Designing a nanobody against an actinomycete glycolipid-binding domain

The target is a glycolipid-binding domain-containing protein from Actinomycetes: MTIALFWRKLTTPGTDLAFAELTDDALRASGTAVSAEPVPHVCRYELRTLPGFGTESVQVWSEGAGWRRRLRLDRVAGAWRAEGEAFGDAPFAEAPGPVDPDELAEAVDVDIAATALTNILPIRRLKLHKASPGTAVTLPMAWILLPSLKVVLARQTYTVNTDGTINYRQGEFTADLTLDRDGFVRHYPGYATRVVPER

The starting nanobody, numbered sequentially along its chain, is: QVQLVESGGGLVQAGGSLRLSCAASGYDVSDLTMGWFRQAPGKEREGVAAMGSASGRTLYADSVKGRFTISRDKGKNTVYLQMDSLKPEDTATYYCAAVYIYPNRIFPYQWGQGTQVTVSS

The two are predicted to dock like this:
Amino acid sequence: MTIALFWRKLTTPGTDLAFAELTDDALRASGTAVSAEPVPHVCRYELRTLPGFGTESVQVWSEGAGWRRRLRLDRVAGAWRAEGEAFGDAPFAEAPGPVDPDELAEAVDVDIAATALTNILPIRRLKLHKASPGTAVTLPMAWILLPSLKVVLARQTYTVNTDGTINYRQGEFTADLTLDRDGFVRHYPGYATRVVPER
Amino acid sequence: QVQLVESGGGLVQAGGSLRLSCAASGYDVSDLTMGWFRQAPGKEREGVAAMGSASGRTLYADSVKGRFTISRDKGKNTVYLQMDSLKPEDTATYYCAAVYIYPNRIFPYQWGQGTQVTVSS
């Protein structure tokens, strides 16, 4: 069954609408996010995991006034392959994709910066939504930046709190994520909050 | 891509003021989220001020709050940093940048070449 997840963005005027097909061991999802900042743009994304929630493939499109970009990442036998295209005159010079896909070798999960959808990937893969308080994991992520579609490796720590939230940490930044029963983000302080019922 | 050129740096006595300018070309600066950064000798580059394109919200480093003001002039395609009550510790090369703002960090994606500000005691 496909469920709709709708977030209002908190850092910038914008919205994010995802459609997710979640099973016990896999996710297929697509969505559209619009943002006024850093420049007005639309992001579309498609994501598929293998059984066990490891990322299999992701496609992301990004478009603004007079420019568009596309990125495809595939993870095959632990190795990332990236294909990117850029058209028109964007305000930023970075190319879509990683500088070197081998720099992503440690990552299993993608993090699409336009949406709170992808936080579910490590949560489900490592079963953090059902883990004991105090459980903490630090993991590398293939972080896809918007609007450029540049990809970098990011190290993030998820810690299960006693109240059922999950603390997200990257460097000195922290936030306590509120999740629904399935592990999708309901509230990400300072970033996004859900306004459409899930399930 | 956007090109950014800073100007307005110079030598100033403590307690004085300067206004830095960042002229943008290739894109309308009022459609860009912009920031100012600085780098003192022997130190890492640090964020000073930022302004969201649509929101107009401003952010300032604690060390400059109340003394520095970021603004923009749509007619001149320029972003400004007004620096008042300058101190010797404000001595640095100042850079403007176009930035992404994420909850977990500010990410510059385009830089100017920088302008020197020297504050004498």
């Amino acid at each position: 069954m496909t469920i709709a997840l709708f977030w209002r963005k908190l850092t910038t005027p914008g919205t994010d609408l995802a459609f997710a097909e979640l099973t016990d061991d896999a996710l297929r999802a697509s969505g559209t996010a619009v943002s006024a900042e850093p420049v007005p743009h639309v992001c579309r994304y498609e994501l598929r995991t293998l059984p066990g929630f490891g990322t299999e493939s992701v496609q992301v499109w990004s478009e603004g006034a007079g420019w568009r970009r596309r990125l495809r990442l595939d993870r095959v036998a632990g190795a990332w392959r990236a294909e990117g295209e850029a058209f028109g005159d964007a305000p930023f010079a970075e190319a879509p994709g990683p500088v070197d896909p081998d720099e992503l070798a440690e990552a299993v999960d993608v993090d699409i910066a336009a949406t709170a959808l992808t936080n579910i990937l490590p949560i489900r893969r490592l079963k953090l939504h059902k883990a004991s308080p105090g459980t903490a994991v630090t993991l590398p992520m293939a972080w896809i930046l918007l609007p450029s579609l540049k990809v970098v490796l990011a190290r993030q720590t998820y810690t299960v709190n006693t109240d059922g939230t999950i603390n997200y940490r990257q460097g000195e930044f922290t936030a306590d994520l509120t999740l629904d029963r399935d592990g999708f983000v309901r509230h990400y302080p300072g970033y996004a909050t859900r306004v459409v019922p899930e399930r | 891509q956007v090109q950014l050129v800073e100007s307005g740096g110079g030598l100033v006595q403590a307690g004085g003021s300067l206004r830095l300018s960042c002229a943008a070309s290739g894109y309308d600066v009022s459609d860009l989220t912009m920031g100012w950064f600085r780098q003192a000798p022997g130190k890492e580059r640090e964020g000073v001020a930022a302004m969201g394109s649509a929101s107009g919200r401003t952010l300032y480093a604690d060390s400059v709050k109340g003394r520095f003001t970021i603004s923009r002039d749509k007619g001149k395609n320029t972003v400004y940093l007004q620096m008042d009550s300058l101190k010797p510790e404000d001595t640095a090369t100042y850079y403007c940048a176009a930035v992404y703002i994420y909850p977990n960090r500010i990410f510059p994606y385009q830089w100017g070449q920088g302008t020197q500000v020297t504050v004498s005691s």

All structures and binding changes described here are computational predictions, not experimental observations.

The first candidate changes aspartate 31 to isoleucine in CDR1 and proline 103 to histidine in CDR3, and is predicted to bind better. Asp31 only grazes the target, whereas isoleucine rests against its Pro40. Pro103 lies against the target's Phe173 and Tyr191; histidine meets Phe173 and Tyr168 and hydrogen-bonds to Tyr188. A polar ring plausibly suits this tyrosine-rich patch, though either change could supply the gain. This candidate becomes the baseline.

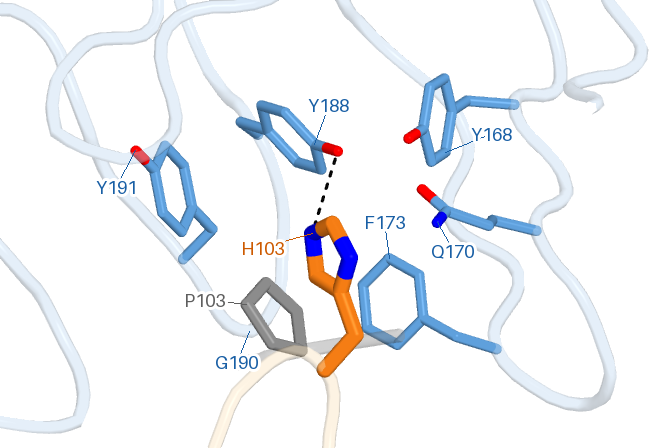
Proline 103 to histidine, with the old side chain gray, the new one orange and target residues, including Tyr168, Phe173 and Tyr188, blue. Each close-up shows one of several predicted models, with close polar atoms joined by dashes; some don't hold up in repeat predictions, and the text doesn't count them.

Changing tyrosine 100 to tryptophan and phenylalanine 107 to tyrosine, both in CDR3, is predicted to be advantageous. Tyr100 hydrogen-bonds to the target's Glu94 and Ser148. Tryptophan gives up these bonds and contact with Pro147, keeps Pro38, and reaches Ala113, Trp143 and Leu145. Residue 107 loosens its contact with the target's Trp143, so burial of the larger ring at 100 is the likelier benefit. Both changes join the baseline.

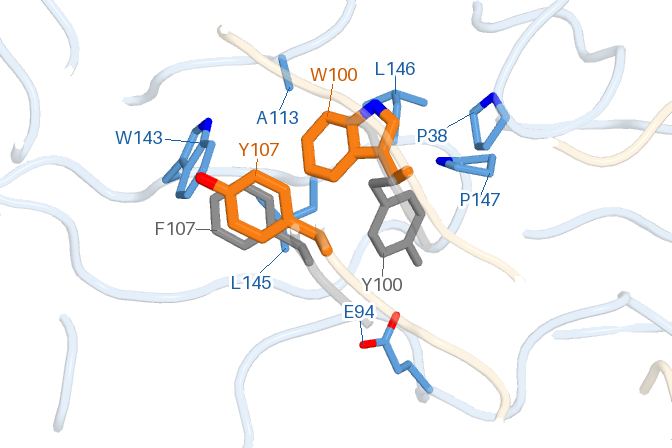
Tyrosine 100 to tryptophan and phenylalanine 107 to tyrosine, near target Pro38, Trp143 and Leu145.

With threonine 33 to asparagine in CDR1 and alanine 54 to valine in CDR2, predicted affinity is far lower. In the baseline, Thr33 lies against the target's Pro38 and shares a backbone hydrogen bond with it, while Ala54 touches Pro13 and bonds through its backbone to Glu37. The candidate cannot be placed reliably, perhaps because such close approaches leave little room for different shapes. The baseline stands.

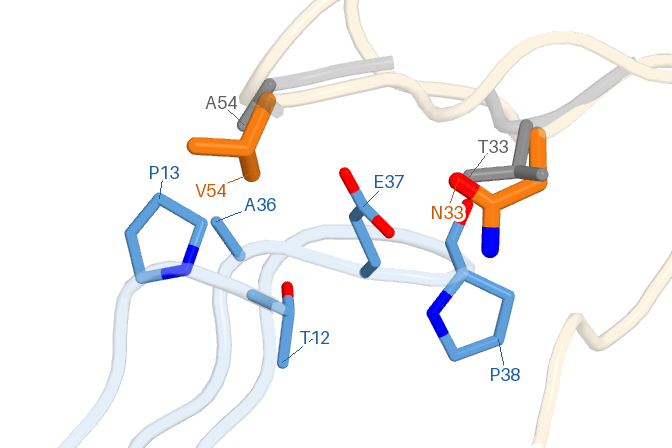
Alanine 54 to valine and threonine 33 to asparagine, overlaid on the baseline pose near target Pro13, Glu37 and Pro38.

Tyrosine 27 to tryptophan in CDR1, together with serine 53 to arginine in CDR2, ranks far worse and is discarded. Tyr27 rests on the target's Ala90 and Pro91 and hydrogen-bonds to the Ala65 backbone; Ser53 bonds through its backbone to Glu37. No dependable binding arrangement emerges. Arginine might complement the glutamate's charge, but either larger side chain could crowd its site.

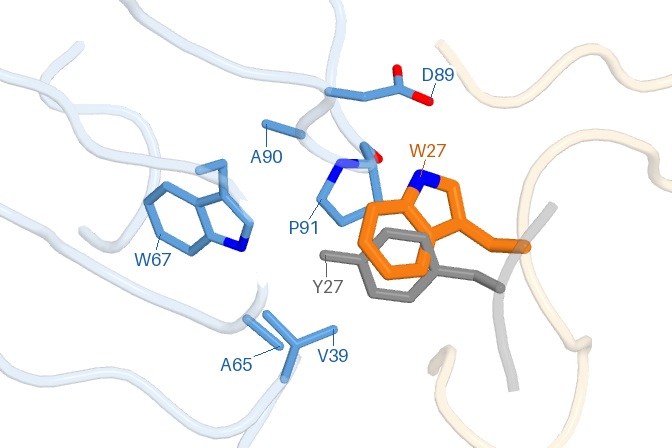
Tyrosine 27 to tryptophan, near target Ala65, Ala90 and Pro91.

The next candidate changes isoleucine 31 to tyrosine and histidine 103 to serine, and the predicted effect is strongly negative. Ile31 normally contacts the target's Pro40, and His103 sits among Phe173, Tyr188 and Tyr191. The new complex is too uncertain to interpret, but serine is probably too small to fill that aromatic patch. Neither change is kept.

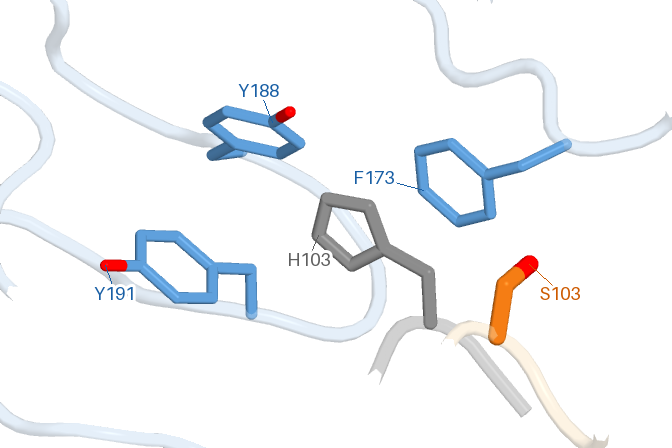
Histidine 103 to serine, overlaid on the baseline pose near target Phe173, Tyr188 and Tyr191.

Changing aspartate 28 to threonine in CDR1 and arginine 105 to glutamine in CDR3 gives higher predicted affinity. Neither original residue contacts the target consistently, nor does Thr28, and Gln105 only brushes its Glu172 and Phe173. Elsewhere, the binder's Val2, Tyr27 and Val29 gain contacts with the target's Pro91, Trp67 and Ala65 respectively, while its Ile31 and Leu32 release the target's Pro40 and Pro91. The benefit may therefore be indirect, through a resettled CDR1. This is the new baseline.

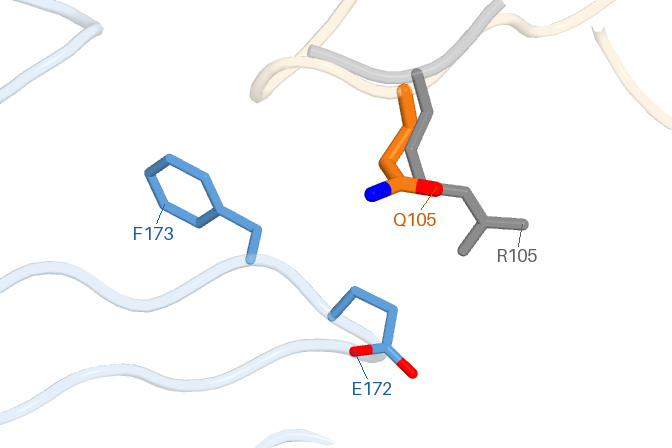
Arginine 105 to glutamine, near target Glu172 and Phe173.

Tyrosine 27 to isoleucine with serine 30 to glycine, both in CDR1, is predicted to be damaging. Isoleucine retains neither the tyrosine's hydrogen bonds to the target's Ala65 and Trp67 nor its contacts with Ala90 and Pro91. Glycine loses the serine's contact with the target's Val39. The binder's Gln1 and Val2 also lose their backbone bonds, suggesting that CDR1 helps position the N-terminus. The baseline is retained.

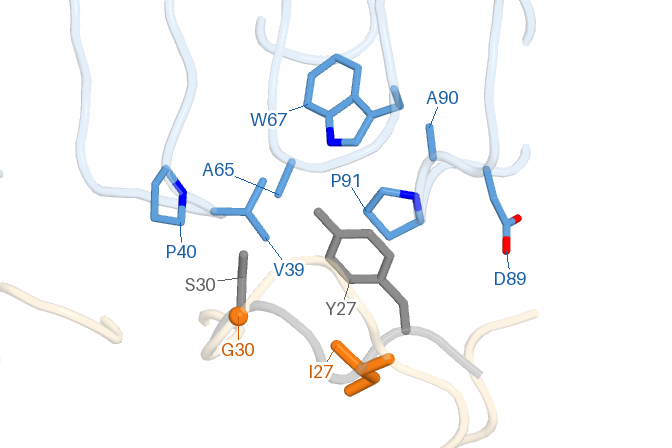
Tyrosine 27 to isoleucine and serine 30 to glycine, near target Val39, Trp67 and Pro91.

A candidate with serine 53 to leucine and, in CDR3, tyrosine 109 to lysine is predicted to bind much worse and is dropped. Ser53 hydrogen-bonds to the target's Glu37 and Pro38, while Tyr109 lies against Pro38, Pro91 and Phe92. No trustworthy placement is found. Leucine lacks a hydroxyl, and charged, flexible lysine seems a poor match for nonpolar rings.

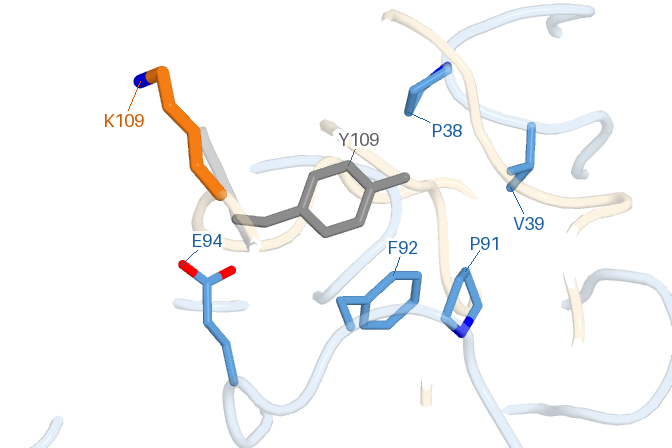
Tyrosine 109 to lysine, overlaid on the baseline pose near target Pro38, Pro91 and Phe92.

Proline 108 to leucine and tyrosine 109 to glycine together rank far below the baseline, which stays. Pro108 scarcely reaches the target's Glu94, but may stiffen CDR3. Glycine removes the ring that covers the target's Pro38, Pro91 and Phe92. A looser loop and lost nonpolar contact could both explain why the candidate's position is unresolved.

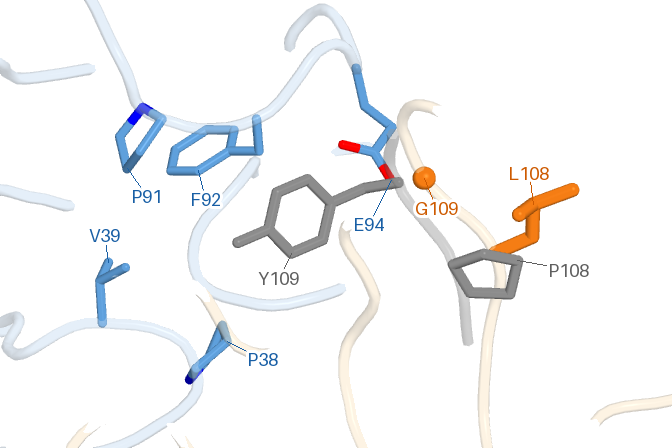
Tyrosine 109 to glycine and proline 108 to leucine, near target Pro38, Pro91, Phe92 and Glu94.

For glycine 52 to aspartate in CDR2 and tyrosine 102 to histidine in CDR3, the predicted effect is sharply negative. Gly52 lies at the edge of the target's Glu37, where aspartate could introduce charge repulsion. Tyr102 contacts the target's Ala113, Trp143 and Tyr191, which a smaller ring may cover less well. No reliable complex is available to test either idea, and both changes are rejected.

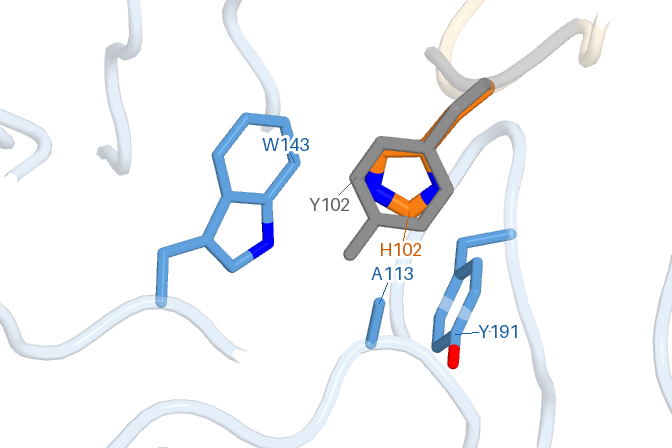
Tyrosine 102 to histidine, overlaid on the baseline pose near target Ala113, Trp143 and Tyr191.

Changing leucine 32 to phenylalanine in CDR1 and serine 53 to glutamate lowers predicted affinity greatly. Phenylalanine preserves the leucine's contact with the target's Val39. Glutamate, however, loses the serine's hydrogen bonds and only skims the target's like-charged Glu37, making it the stronger suspect. The binder's Val2, Tyr27 and Ser30 also lose interactions. The baseline is unchanged.

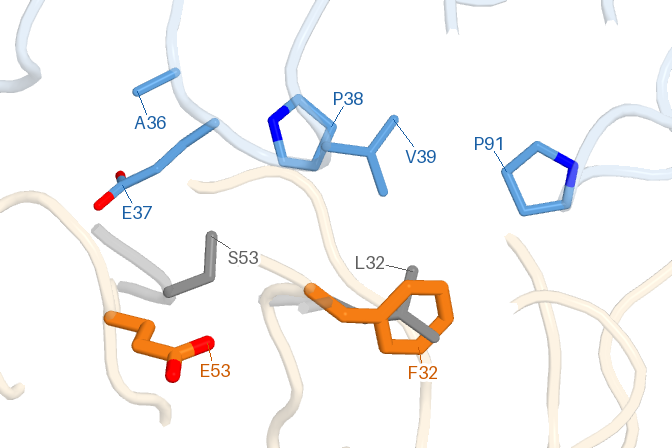
Leucine 32 to phenylalanine and serine 53 to glutamate, near target Glu37, Pro38 and Val39.

Threonine 33 to isoleucine, paired with glycine 52 to arginine, is predicted to be very damaging and is not adopted. Both add bulk where the binder approaches the target's Glu37 and Pro38, and the binding geometry becomes uncertain. Since candidates with either charge at 52 fare badly, space may matter more there than charge.

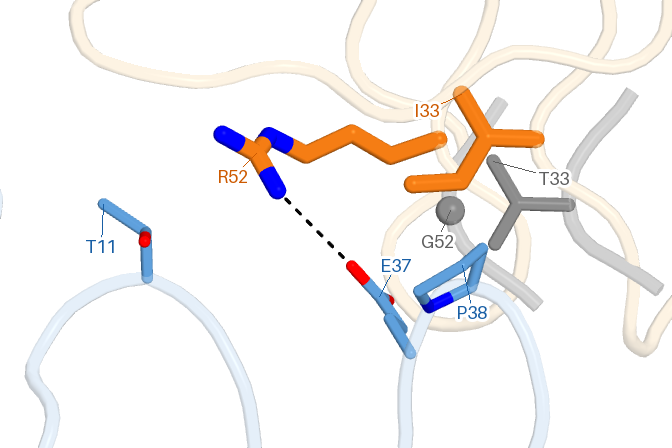
Threonine 33 to isoleucine and glycine 52 to arginine, near target Glu37 and Pro38.

Returning tryptophan 100 to tyrosine and histidine 103 to proline ranks worse. Tyrosine recovers its hydrogen bonds to the target's Glu94 and Ser148 but leaves Ala113, Trp143 and Leu145. Proline keeps the histidine's aromatic neighbors without bonding to the target's Tyr188. The binder's Tyr102 and Asn104 also gain hydrogen bonds, so added polar contacts need not improve a prediction. The baseline keeps Trp100 and His103.

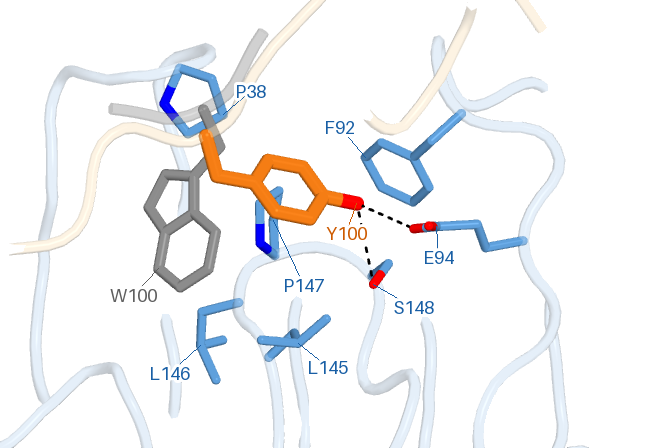
Tryptophan 100 to tyrosine, near target Pro38, Glu94, Pro147 and Ser148.

With threonine 33 to alanine and histidine 103 to phenylalanine, the candidate is predicted to bind far worse and is set aside. Its placement is unreliable. Alanine offers less surface to the target's Pro38, and phenylalanine cannot hydrogen-bond to its Tyr188. Proline also lacks that bond yet permits a defined complex, so the missing bond alone is an unlikely explanation.

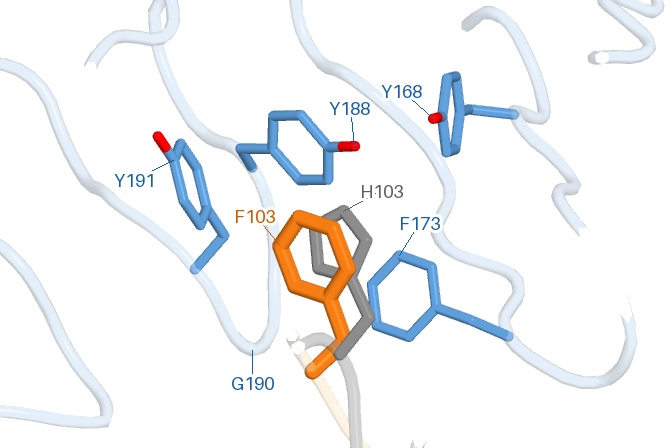
Histidine 103 to phenylalanine, near target Phe173, Tyr188 and Tyr191.

Tryptophan 100 to glutamate with tyrosine 107 to phenylalanine has a negative predicted effect. Both rings at 107 contact the target's Trp143 here. Glutamate, though, exchanges the tryptophan's contacts with the target's Pro38, Ala113, Trp143 and Leu145 for Leu146 and Pro147, and CDR1 loses contacts too. Poorer coverage of the nonpolar surface is the probable cost. The baseline holds.

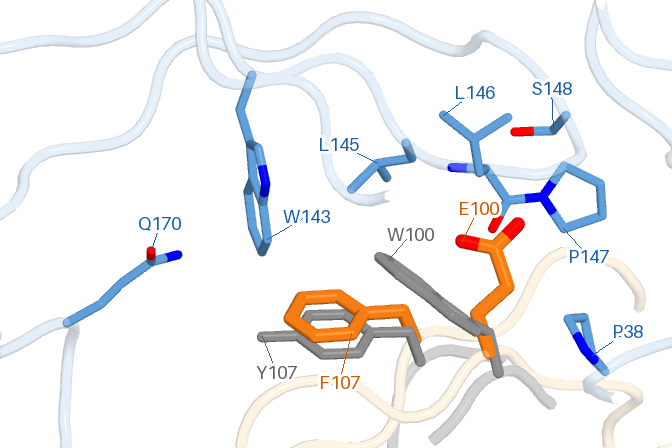
Tryptophan 100 to glutamate and tyrosine 107 to phenylalanine, near target Trp143, Leu146 and Pro147.

Predicted affinity is much lower for serine 30 to glycine with tyrosine 102 to leucine, and neither is carried forward. Leucine keeps the target's Trp143 and Tyr191 but misses Ala113. Glycine again loses the target's Val39, and the binder's N-terminal backbone bonds again disappear. That recurrence suggests Ser30 helps organize this edge of the interface.

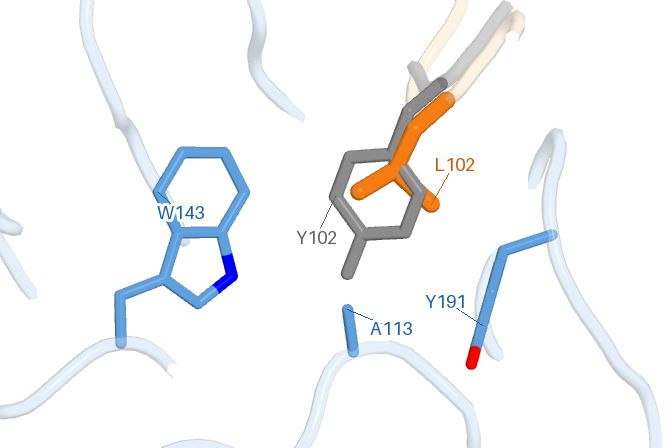
Tyrosine 102 to leucine, near target Ala113, Trp143 and Tyr191.

Changing both serine 53 and alanine 54 to tyrosine ranks much worse, leaving the baseline in place. The small original residues bring their backbone within hydrogen-bonding distance of the target's Glu37. Bulky rings probably obstruct this approach, and no convincing complex results.

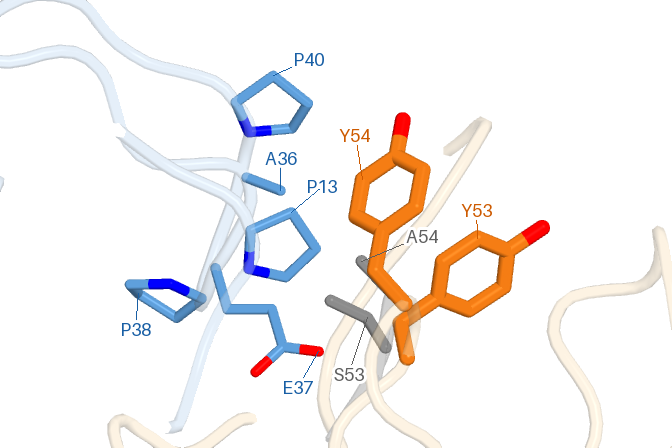
Alanine 54 to tyrosine and serine 53 to tyrosine, near target Pro13, Glu37 and Pro38.

Tyrosine 27 to phenylalanine with glycine 52 to asparagine is predicted to be highly damaging and is rejected. Phenylalanine lacks the hydroxyl suited to bonding with the target's Ala65 and Trp67, while asparagine adds a side chain beside its Glu37. The candidate cannot be positioned with confidence, and the two effects cannot be separated.

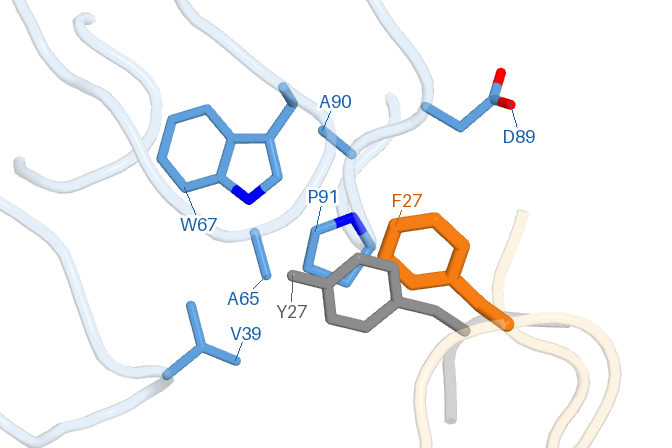
Tyrosine 27 to phenylalanine, overlaid on the baseline pose near target Ala65, Trp67 and Pro91.

The best design overall is the standing baseline, carrying Thr28, Ile31, Trp100, His103, Gln105 and Tyr107. It ranks far better than the start and has a confidently predicted interface. Its sequence is: QVQLVESGGGLVQAGGSLRLSCAASGYTVSILTMGWFRQAPGKEREGVAAMGSASGRTLYADSVKGRFTISRDKGKNTVYLQMDSLKPEDTATYYCAAVWIYHNQIYPYQWGQGTQVTVSS

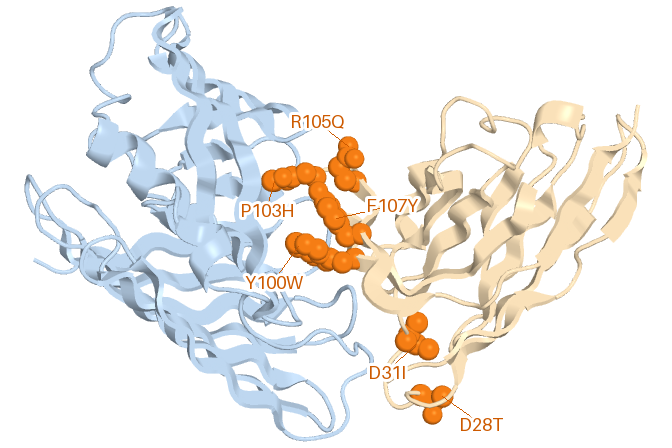
The final complex, with the target pale blue, the binder pale orange and side chains that differ from the start as orange spheres.

Because changes come in pairs, preferences at single positions remain inferences. In CDR3, the predictions favor rings: Trp100 and Tyr102 against the target's nonpolar surface around Ala113 and Trp143, His103 among its Phe173, Tyr188 and Tyr191, and Tyr109 over its Pro38, Pro91 and Phe92. Around the target's Glu37 and Pro38, they favor the binder's compact Thr33, Gly52, Ser53, Ala54 and Ser55, which allow close hydrogen bonding. In CDR1, they favor Tyr27, with both ring and hydroxyl, and Ser30, alongside N-terminal backbone bonds to the target's Ala90 and Pro91. They argue against bulk or charge at binder positions 52 to 54, glycine at 30, replacing Thr33 or Tyr27, and smaller or charged substitutes for the rings at 100, 102, 103 and 109.